# Mutating a minibinder against a Lactococcus capsid protein

Target, capsid protein from Lactococcus: MANDFLECLTTSINDIPGLKMKAVMNYPDETESLGVYALPGGRISGGDMLGRVKMTLNFEIAIHTKSIEIANNTMWEISKVLGDLSLDIPSQNGSYEFESLEPEAPSLNERDEKGWYLFILDLTATIITNKGEIANG

Starting minibinder: SNEDLEEALFEVNKEIFLINLRNILKLHPGMTPYQAAERVFDASGDSFTEEEKEEILDFALEKLKQ

Here is the predicted structure of the unmutated complex.
């Protein structure tokens, strides 16, 4: 089974009440957009003798918008929800077991000459998966 | 073995790096590949050694020529 963590993460974000725009599993485009995607740097952080591995995976959420108010409010709300200690993001196909997610504080990454803001929120996920399913989902 | 898994993961990480690099350059056409790469490495939380970063960057720059 393909690892569905990124899909499940994106769904969890889109379930947050009151978001101004829908998150998509892709980098933002040139319009107003909210994206969720994998970053490189995933590592094996532990394992057991039963063919399972603990992995840390890196993801980023980015919002592209001309409204600093929307960028700030959206990204801090997402950070708050994803940083809740009771958070659970269960797999829908059994490809992983969720352990934890650690969001960093949102930050302004760029403001271009046309007034577009790119705010980012970096995430570290810890999941347990089978050794044969090492793919950032 | 875990060494084989680490090698497979490094190959996956190179592909993820390339995807990120292409996406940043597409949204920011005035940015150089080196500036875009720096952004992706900064976002990766220092997950790579300097030798790994050099290998990843060389891989990505070669792919951008295609």
């Amino acid at each position: 089974m393909a690892n569905d963590f990124l899909e499940c993460l994106t769904t969890s974000i889109n379930d947050i009440p009151g978001l101004k725009m829908k998150a998509v599993m892709n980098y933002p485009d040139e319009t107003e957009s909210l994206g969720v995607y994998a970053l490189p740097g995933g590592r094996i952080s532990g394992g057991d003798m039963l063919g399972r591995v603990k992995m840390t995976l890196n993801f980023e959420i980015a919002i592209h918008t001309k409204s600093i108010e929307i960028a700030n409010n959206t990204m801090w709300e997402i950070s708050k929800v994803l940083g809740d200690l009771s958070l659970d993001i269960p797999s829908q196909n059994g490809s992983y077991e969720f352990e934890s997610l650690e969001p960093e504080a949102p930050s302004l990454n760029e403001r271009d000459e046309k007034g577009w803001y790119l705010f980012i929120l970096d995430l570290t996920a810890t999941i347990i998966t089978n050794k044969g399913e090492i793919a950032n989902g | 073995s875990n060494e084989d898994l680490e090698e497979a993961l490094f190959e996956v990480n190179k592909e993820i790096f390339l995807i990120n690099l292409r996406n940043i350059l597409k949204l920011h056409p005035g940015m150089t590949p080196y500036q875009a790469a720096e952004r992706v490495f900064d976002a990766s939380g220092d997950s790579f050694t300097e030798e790994e970063k050099e290998e990843i960057l060389d891989f990505a720059l070669e792919k951008l020529k295609q």

All structures and binding effects described here were computed, and none was measured.

## E6K, L9K, V12L, F17H

Once these mutations were included, binding was expected to fall sharply relative to the starting design, the first reference. The mutant could not be placed reliably on the target. Binder Leu9, in helix 1, had rested against target Gly42, Arg43, Met55 and Ile134. Lysine may have suited that partly hydrophobic patch poorly, although its effect was not isolated.

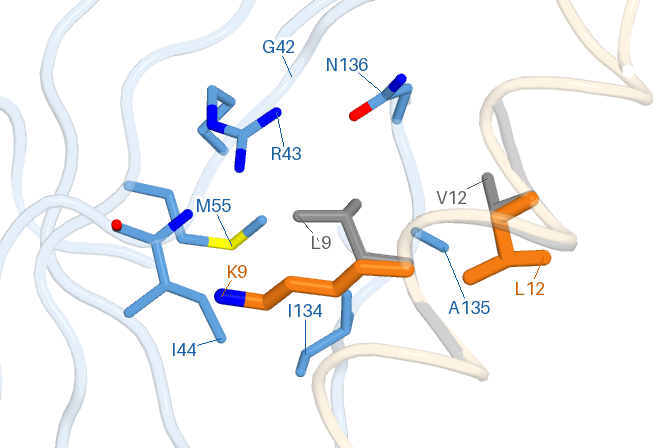
L9K and V12L laid onto the reference pose near target Arg43, Met55 and Ile134, with old side chains gray, new ones orange and target residues blue. Here and below, any dashes link polar atoms that lie close in one sampled model; some don't hold up in repeat predictions, and the text doesn't count them.

## F17V

Computed for F17V: much weaker binding. Valine kept this helix 1 position against target Pro40, but binder Glu6 lost target Ile44 and binder Leu27 lost target His64. The local contacts did not explain so large a drop; the aromatic ring may have supported the binder's own fold.

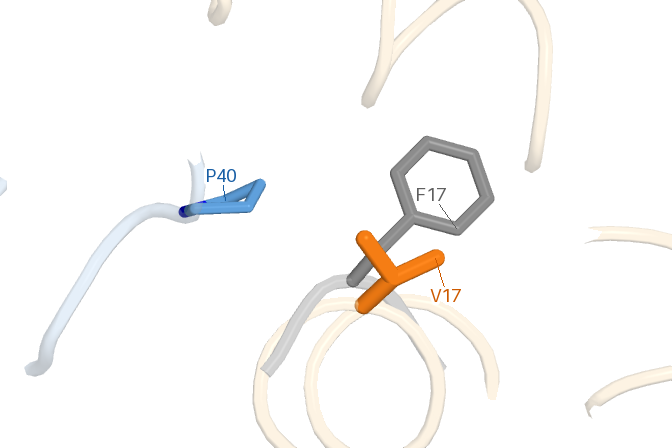
F17V beside target Pro40.

## N13D, I24D, L27E, V40T

This mutant was predicted to be strongly destabilizing for binding, and its position on the target was uncertain. Binder Ile24 and Leu27 had covered target Tyr27, while binder Val40, in helix 2, had met target Pro40. Making all three more polar plausibly removed useful hydrophobic contact.

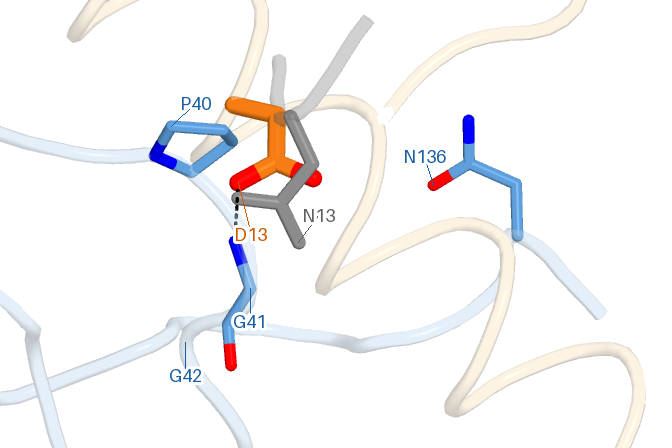
N13D with target Pro40, Gly41 and Gly42.

## L5Q, E6Q, I16L, E52R

These substitutions greatly reduced predicted affinity, leaving no dependable model of the complex. Binder Leu5 had lain against target Ile44, Lys131 and Ile134, and binder Ile16 along target Ala38, Leu39 and Pro40. Added polarity at position 5 or altered branching at 16 could have disturbed those fits.

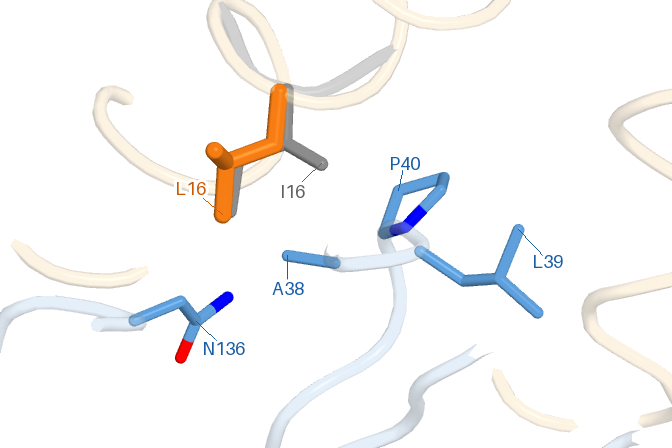
I16L laid onto the reference pose beside target Ala38, Leu39 and Pro40.

## L9E, I16P, A43L, S47I

With these mutations, the binder was predicted to grip the target far worse. Binder Glu9 formed a salt bridge with target Arg43 but gave up leucine's contacts with Met55 and Ile134. Binder Ile47 lost serine's hydrogen bonds to target Gly41 and Arg43, and the binder shifted. Proline may also have distorted helix 1.

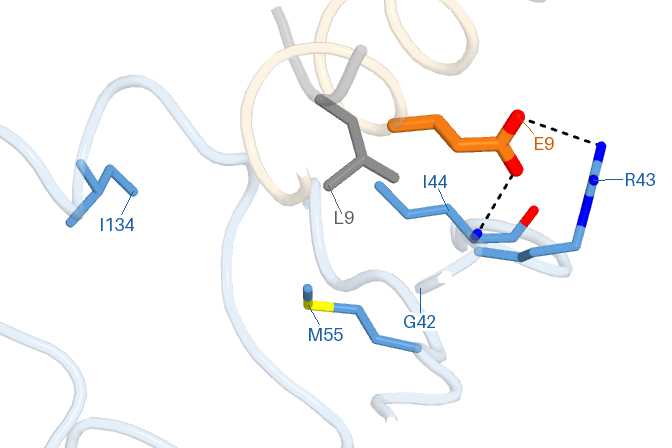
L9E among target Arg43, Ile44, Met55 and Ile134.

## I16V, N20M, N23Y, R39Q

For this mutant, binding was expected to decrease relative to the reference. Binder Met20 reached target Tyr27 and Leu39 but lost asparagine's hydrogen bond to the Ala38 backbone. Binder Gln39 kept neither arginine's hydrogen bond to target Asn109 nor its salt bridge with Glu110. Binder Ile24 and Leu27 also left target Tyr27, so several losses may have contributed.

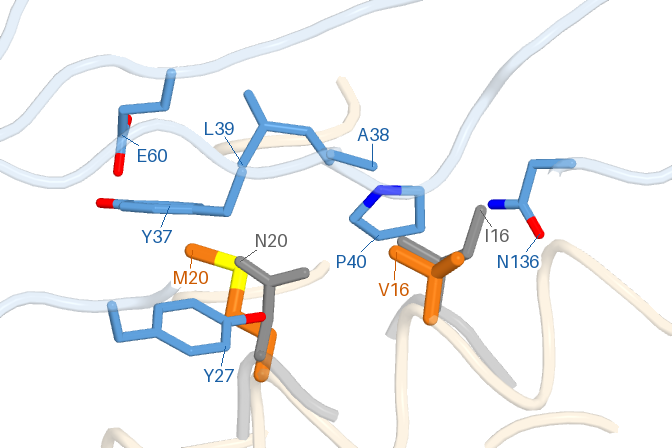
I16V and N20M near target Tyr27, Ala38, Leu39 and Pro40.

## E6Y, L9V, N13L, S44W

The calculation gave far weaker binding, with no trustworthy placement. Binder Asn13 had hydrogen-bonded to the backbone of target Gly41 and Gly42, and binder Ser44 to that of Pro40. Leucine's side chain cannot make such bonds, and tryptophan may have crowded the target loop.

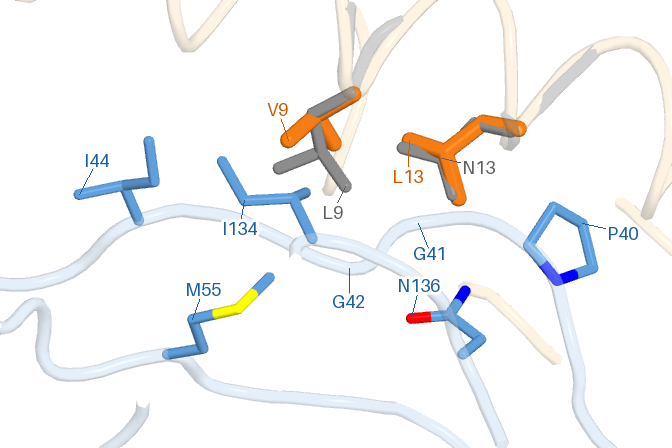
L9V and N13L laid onto the reference pose near target Pro40, Gly41, Gly42 and Met55.

## N20L

The predicted verdict on N20L was neutral for binding, and the reference stayed. Leucine exchanged the hydrogen bond to target Ala38 for contact with Tyr27 and Tyr37, while binder His28 gained a hydrogen bond to target Tyr27. These gains appeared to offset the loss.

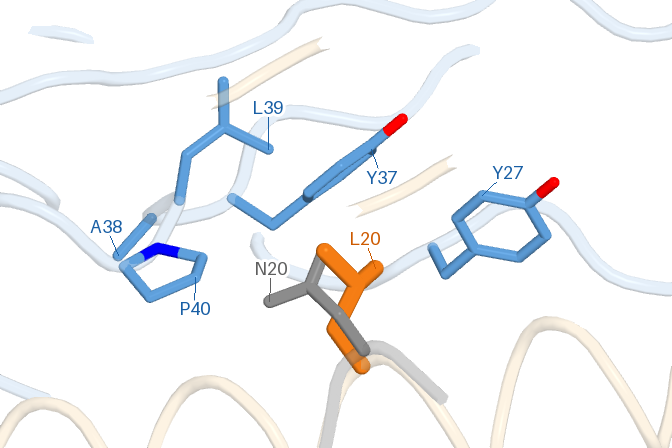
N20L with target Tyr27, Tyr37 and Ala38.

## N2E, N13D, I24F, M31K

These substitutions were roughly neutral for predicted affinity and were not kept. Binder Asp13 retained the hydrogen bond to target Gly41 but not to Gly42, and binder Phe24 still met target Tyr27. As the binder shifted, its Leu9 traded target Met55 for Ile44. This tolerance suggested that N13D alone had not caused the earlier large drop.

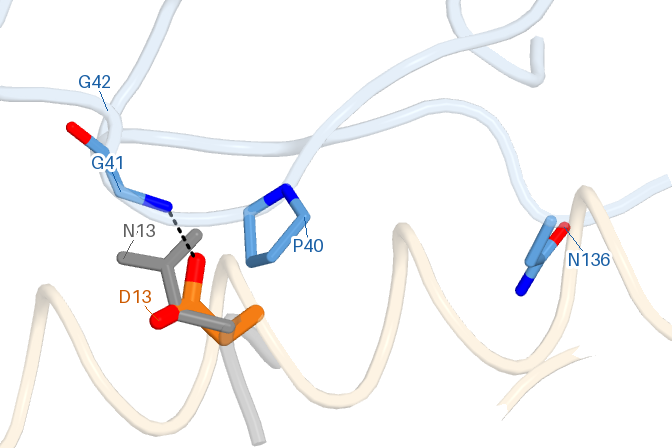
N13D beside target Pro40, Gly41 and Gly42.

## N20I

With N20I, the modelled binder gripped the target worse. Like leucine, isoleucine lost the hydrogen bond to target Ala38 and touched Tyr37, but it missed Tyr27. Its branching close to the backbone may have allowed less compensating contact.

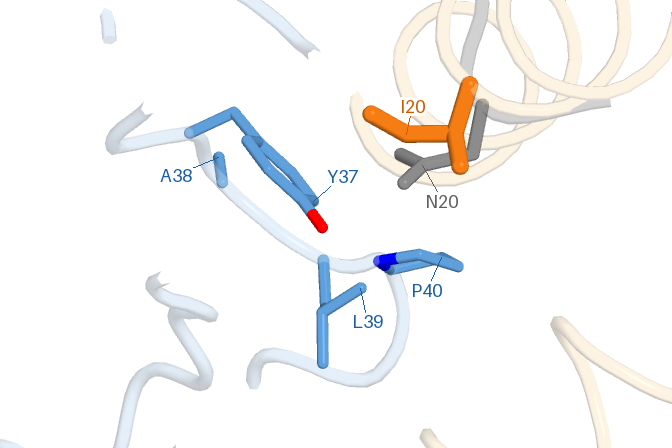
N20I near target Tyr37 and Ala38.

## E6G, L9I, F17W, L27I

Once these mutations were made, expected binding dropped steeply, and no reliable arrangement emerged. Binder Leu9, Phe17 and Leu27 had met target Met55, Pro40 and Tyr27, respectively. Their replacements remained hydrophobic, so shape may have mattered, and glycine could have loosened helix 1.

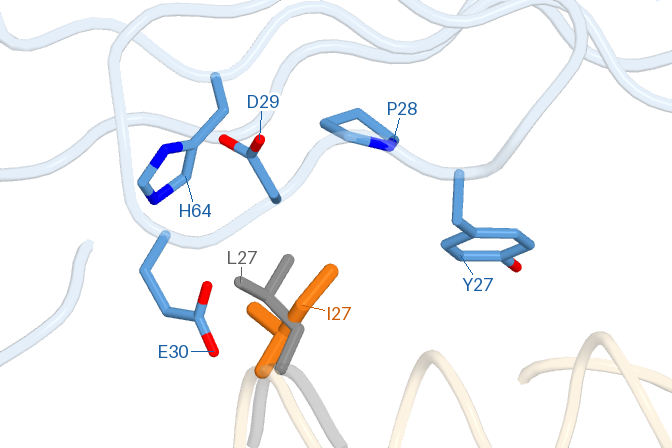
L27I near target Tyr27 and His64.

## L5E, L27E, A43I, S44L

Computed binding was much weaker, and the mutant's placement was unresolved. Glutamates replaced binder leucines that had contacted target Ile44, Ile134 and Tyr27. Bulkier side chains also replaced the small helix 2 residues facing target Leu39 and Pro40. Either misplaced charge or crowding could have been responsible.

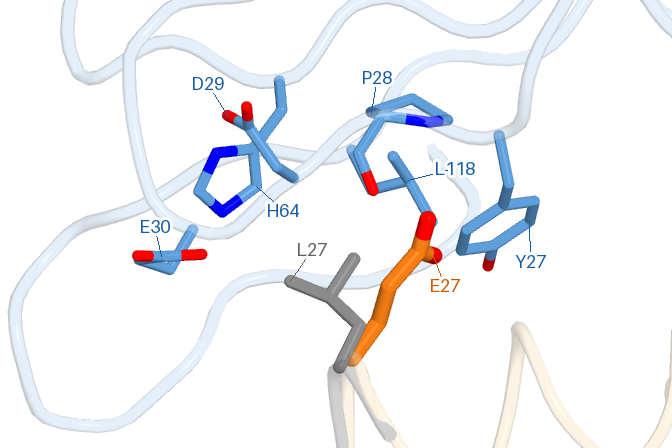
L27E laid onto the reference pose near target Tyr27, Asp29, Glu30 and His64.

## N13D, N23G, S44A, E54K

This combination was predicted to stabilize binding and became the reference. Binder Asp13 held target Pro40 and Gly41, and binder Val12 gained contact with target Ala135. However, binder Gly23 only grazed target Tyr27, Ala44 lost serine's hydrogen bond to target Pro40, and Lys54 made no lasting target contact. The contacts did not readily explain the gain.

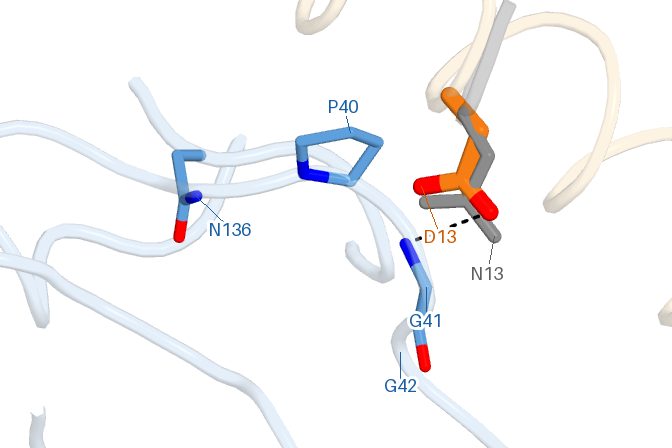
N13D alongside target Pro40, Gly41 and Gly42.

## E6Q, V12Q, H28S, M31K

These substitutions enhanced predicted affinity and were all carried forward. Where binder Glu6 had only brushed target Ile44, Gln6 hydrogen-bonded to the backbone of Gly42 and Ile44. In the binder's loop, Ser28 preserved a hydrogen bond to target Glu110, and Lys31 added a salt bridge to it. Binder Arg39 switched from target Glu110 to Glu60 and Tyr27. Together, these polar contacts may have outweighed binder position 12 losing target Ala135.

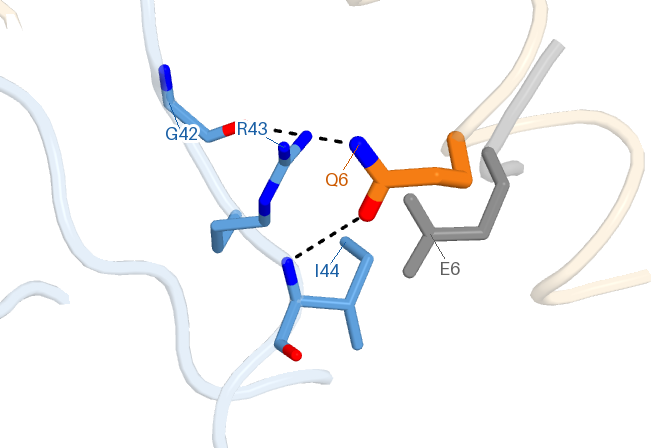
E6Q with target Gly42, Arg43 and Ile44.

## F48N

With F48N, the binder was predicted to grip better, and this mutant became the reference. Binder Phe48, in the loop after helix 2, had leaned on target Pro40 and Gly41. Asparagine instead hydrogen-bonded to the Gly41 backbone, which has no side chain to shield it. The smaller residue may also have let its neighbors settle, since binder Ala44 gained contact with target Pro40 and Ser47 a hydrogen bond to target Asn58.

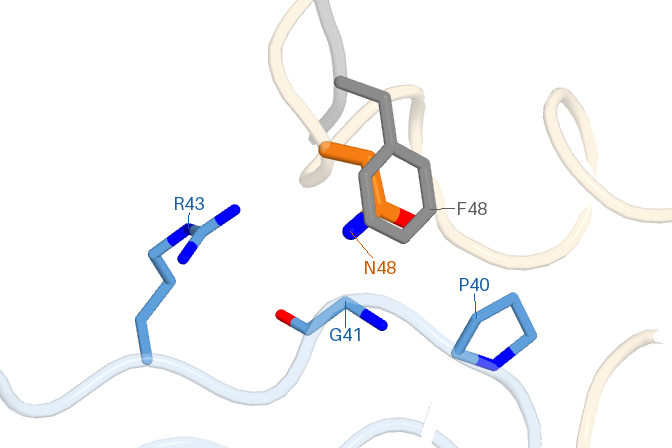
F48N near target Pro40, Gly41 and Arg43.

## N2H, A8P, L9E, A43S

For this mutant, binding was expected to fall far below the reference. Binder Glu9 kept target Ile44 but lost leucine's contacts with Gly42 and Arg43, and binder Gln6 lost its hydrogen bond to target Gly42. Proline plausibly disrupted helix 1. A new hydrogen bond from binder Ser43 to target Glu60 did not appear to compensate.

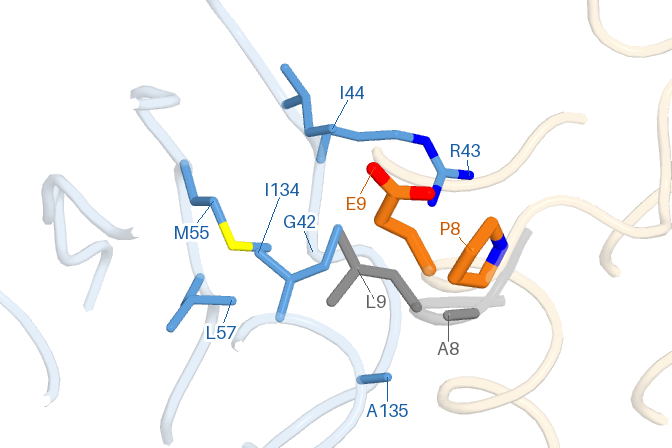
L9E and A8P near target Gly42, Arg43, Ile44 and Ile134.

## N20H, A43S, A44S, S47F

Computed for this mutant: weaker binding. Binder His20 touched target Tyr27 and Tyr37 but lost the hydrogen bond to Ala38. Binder positions 44 and 47 lost their hydrogen bonds to target Asn58, and binder Asn48 lost its bond to target Gly41. These losses probably outweighed binder Ser43 bonding to target Glu60.

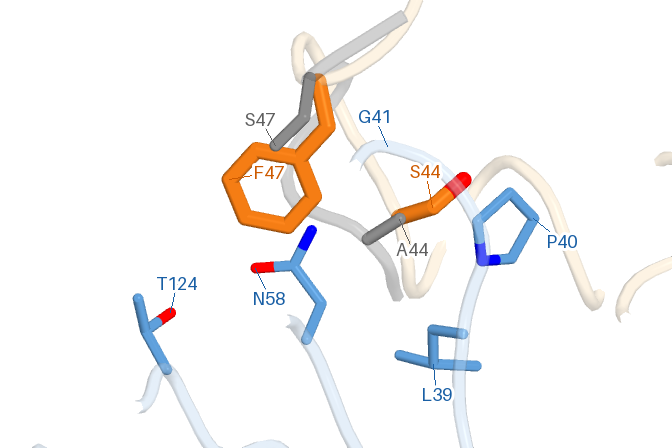
S47F and A44S near target Pro40, Gly41 and Asn58.

## What the predictions favor

The best design was the F48N mutant, which also carried E6Q, V12Q, N13D, N23G, H28S, M31K, S44A and E54K. Its interface was modelled with confidence, and its predicted binding was far better than at the start.

Final minibinder: SNEDLQEALFEQDKEIFLINLRGILKLSPGKTPYQAAERVFDAAGDSNTEEEKKEILDFALEKLKQ

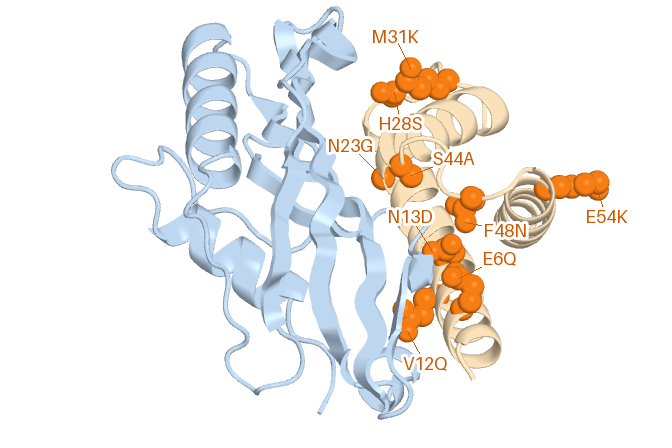
The final complex, with the target pale blue, the binder pale orange and side chains that differ from the start as orange spheres.

The predictions favored a binder that followed the target from Tyr37 to Ile44, pairing polar side chains with exposed backbone. Binder Gln6, Asp13, Asn20 and Asn48 filled that role, although leucine was tolerated at 20. Small binder residues at 43, 44 and 47 fitted near target Leu39, Pro40 and Asn58.

Hydrophobic contact came from binder Leu5 and Leu9 around target Ile44, Ile16 and Val40 at target Pro40, and Ile24 and Leu27 at target Tyr27. Binder Lys26, Arg39 and Glu52 supplied opposite charges to target Glu30, Glu60 and Arg43, respectively.

The predictions argued most directly against valine at binder position 17 and isoleucine at 20. With less certainty, because the mutations came in groups, they disfavored charge at 5, 9 or 27, bulk at 43, 44 or 47, and proline within helix 1.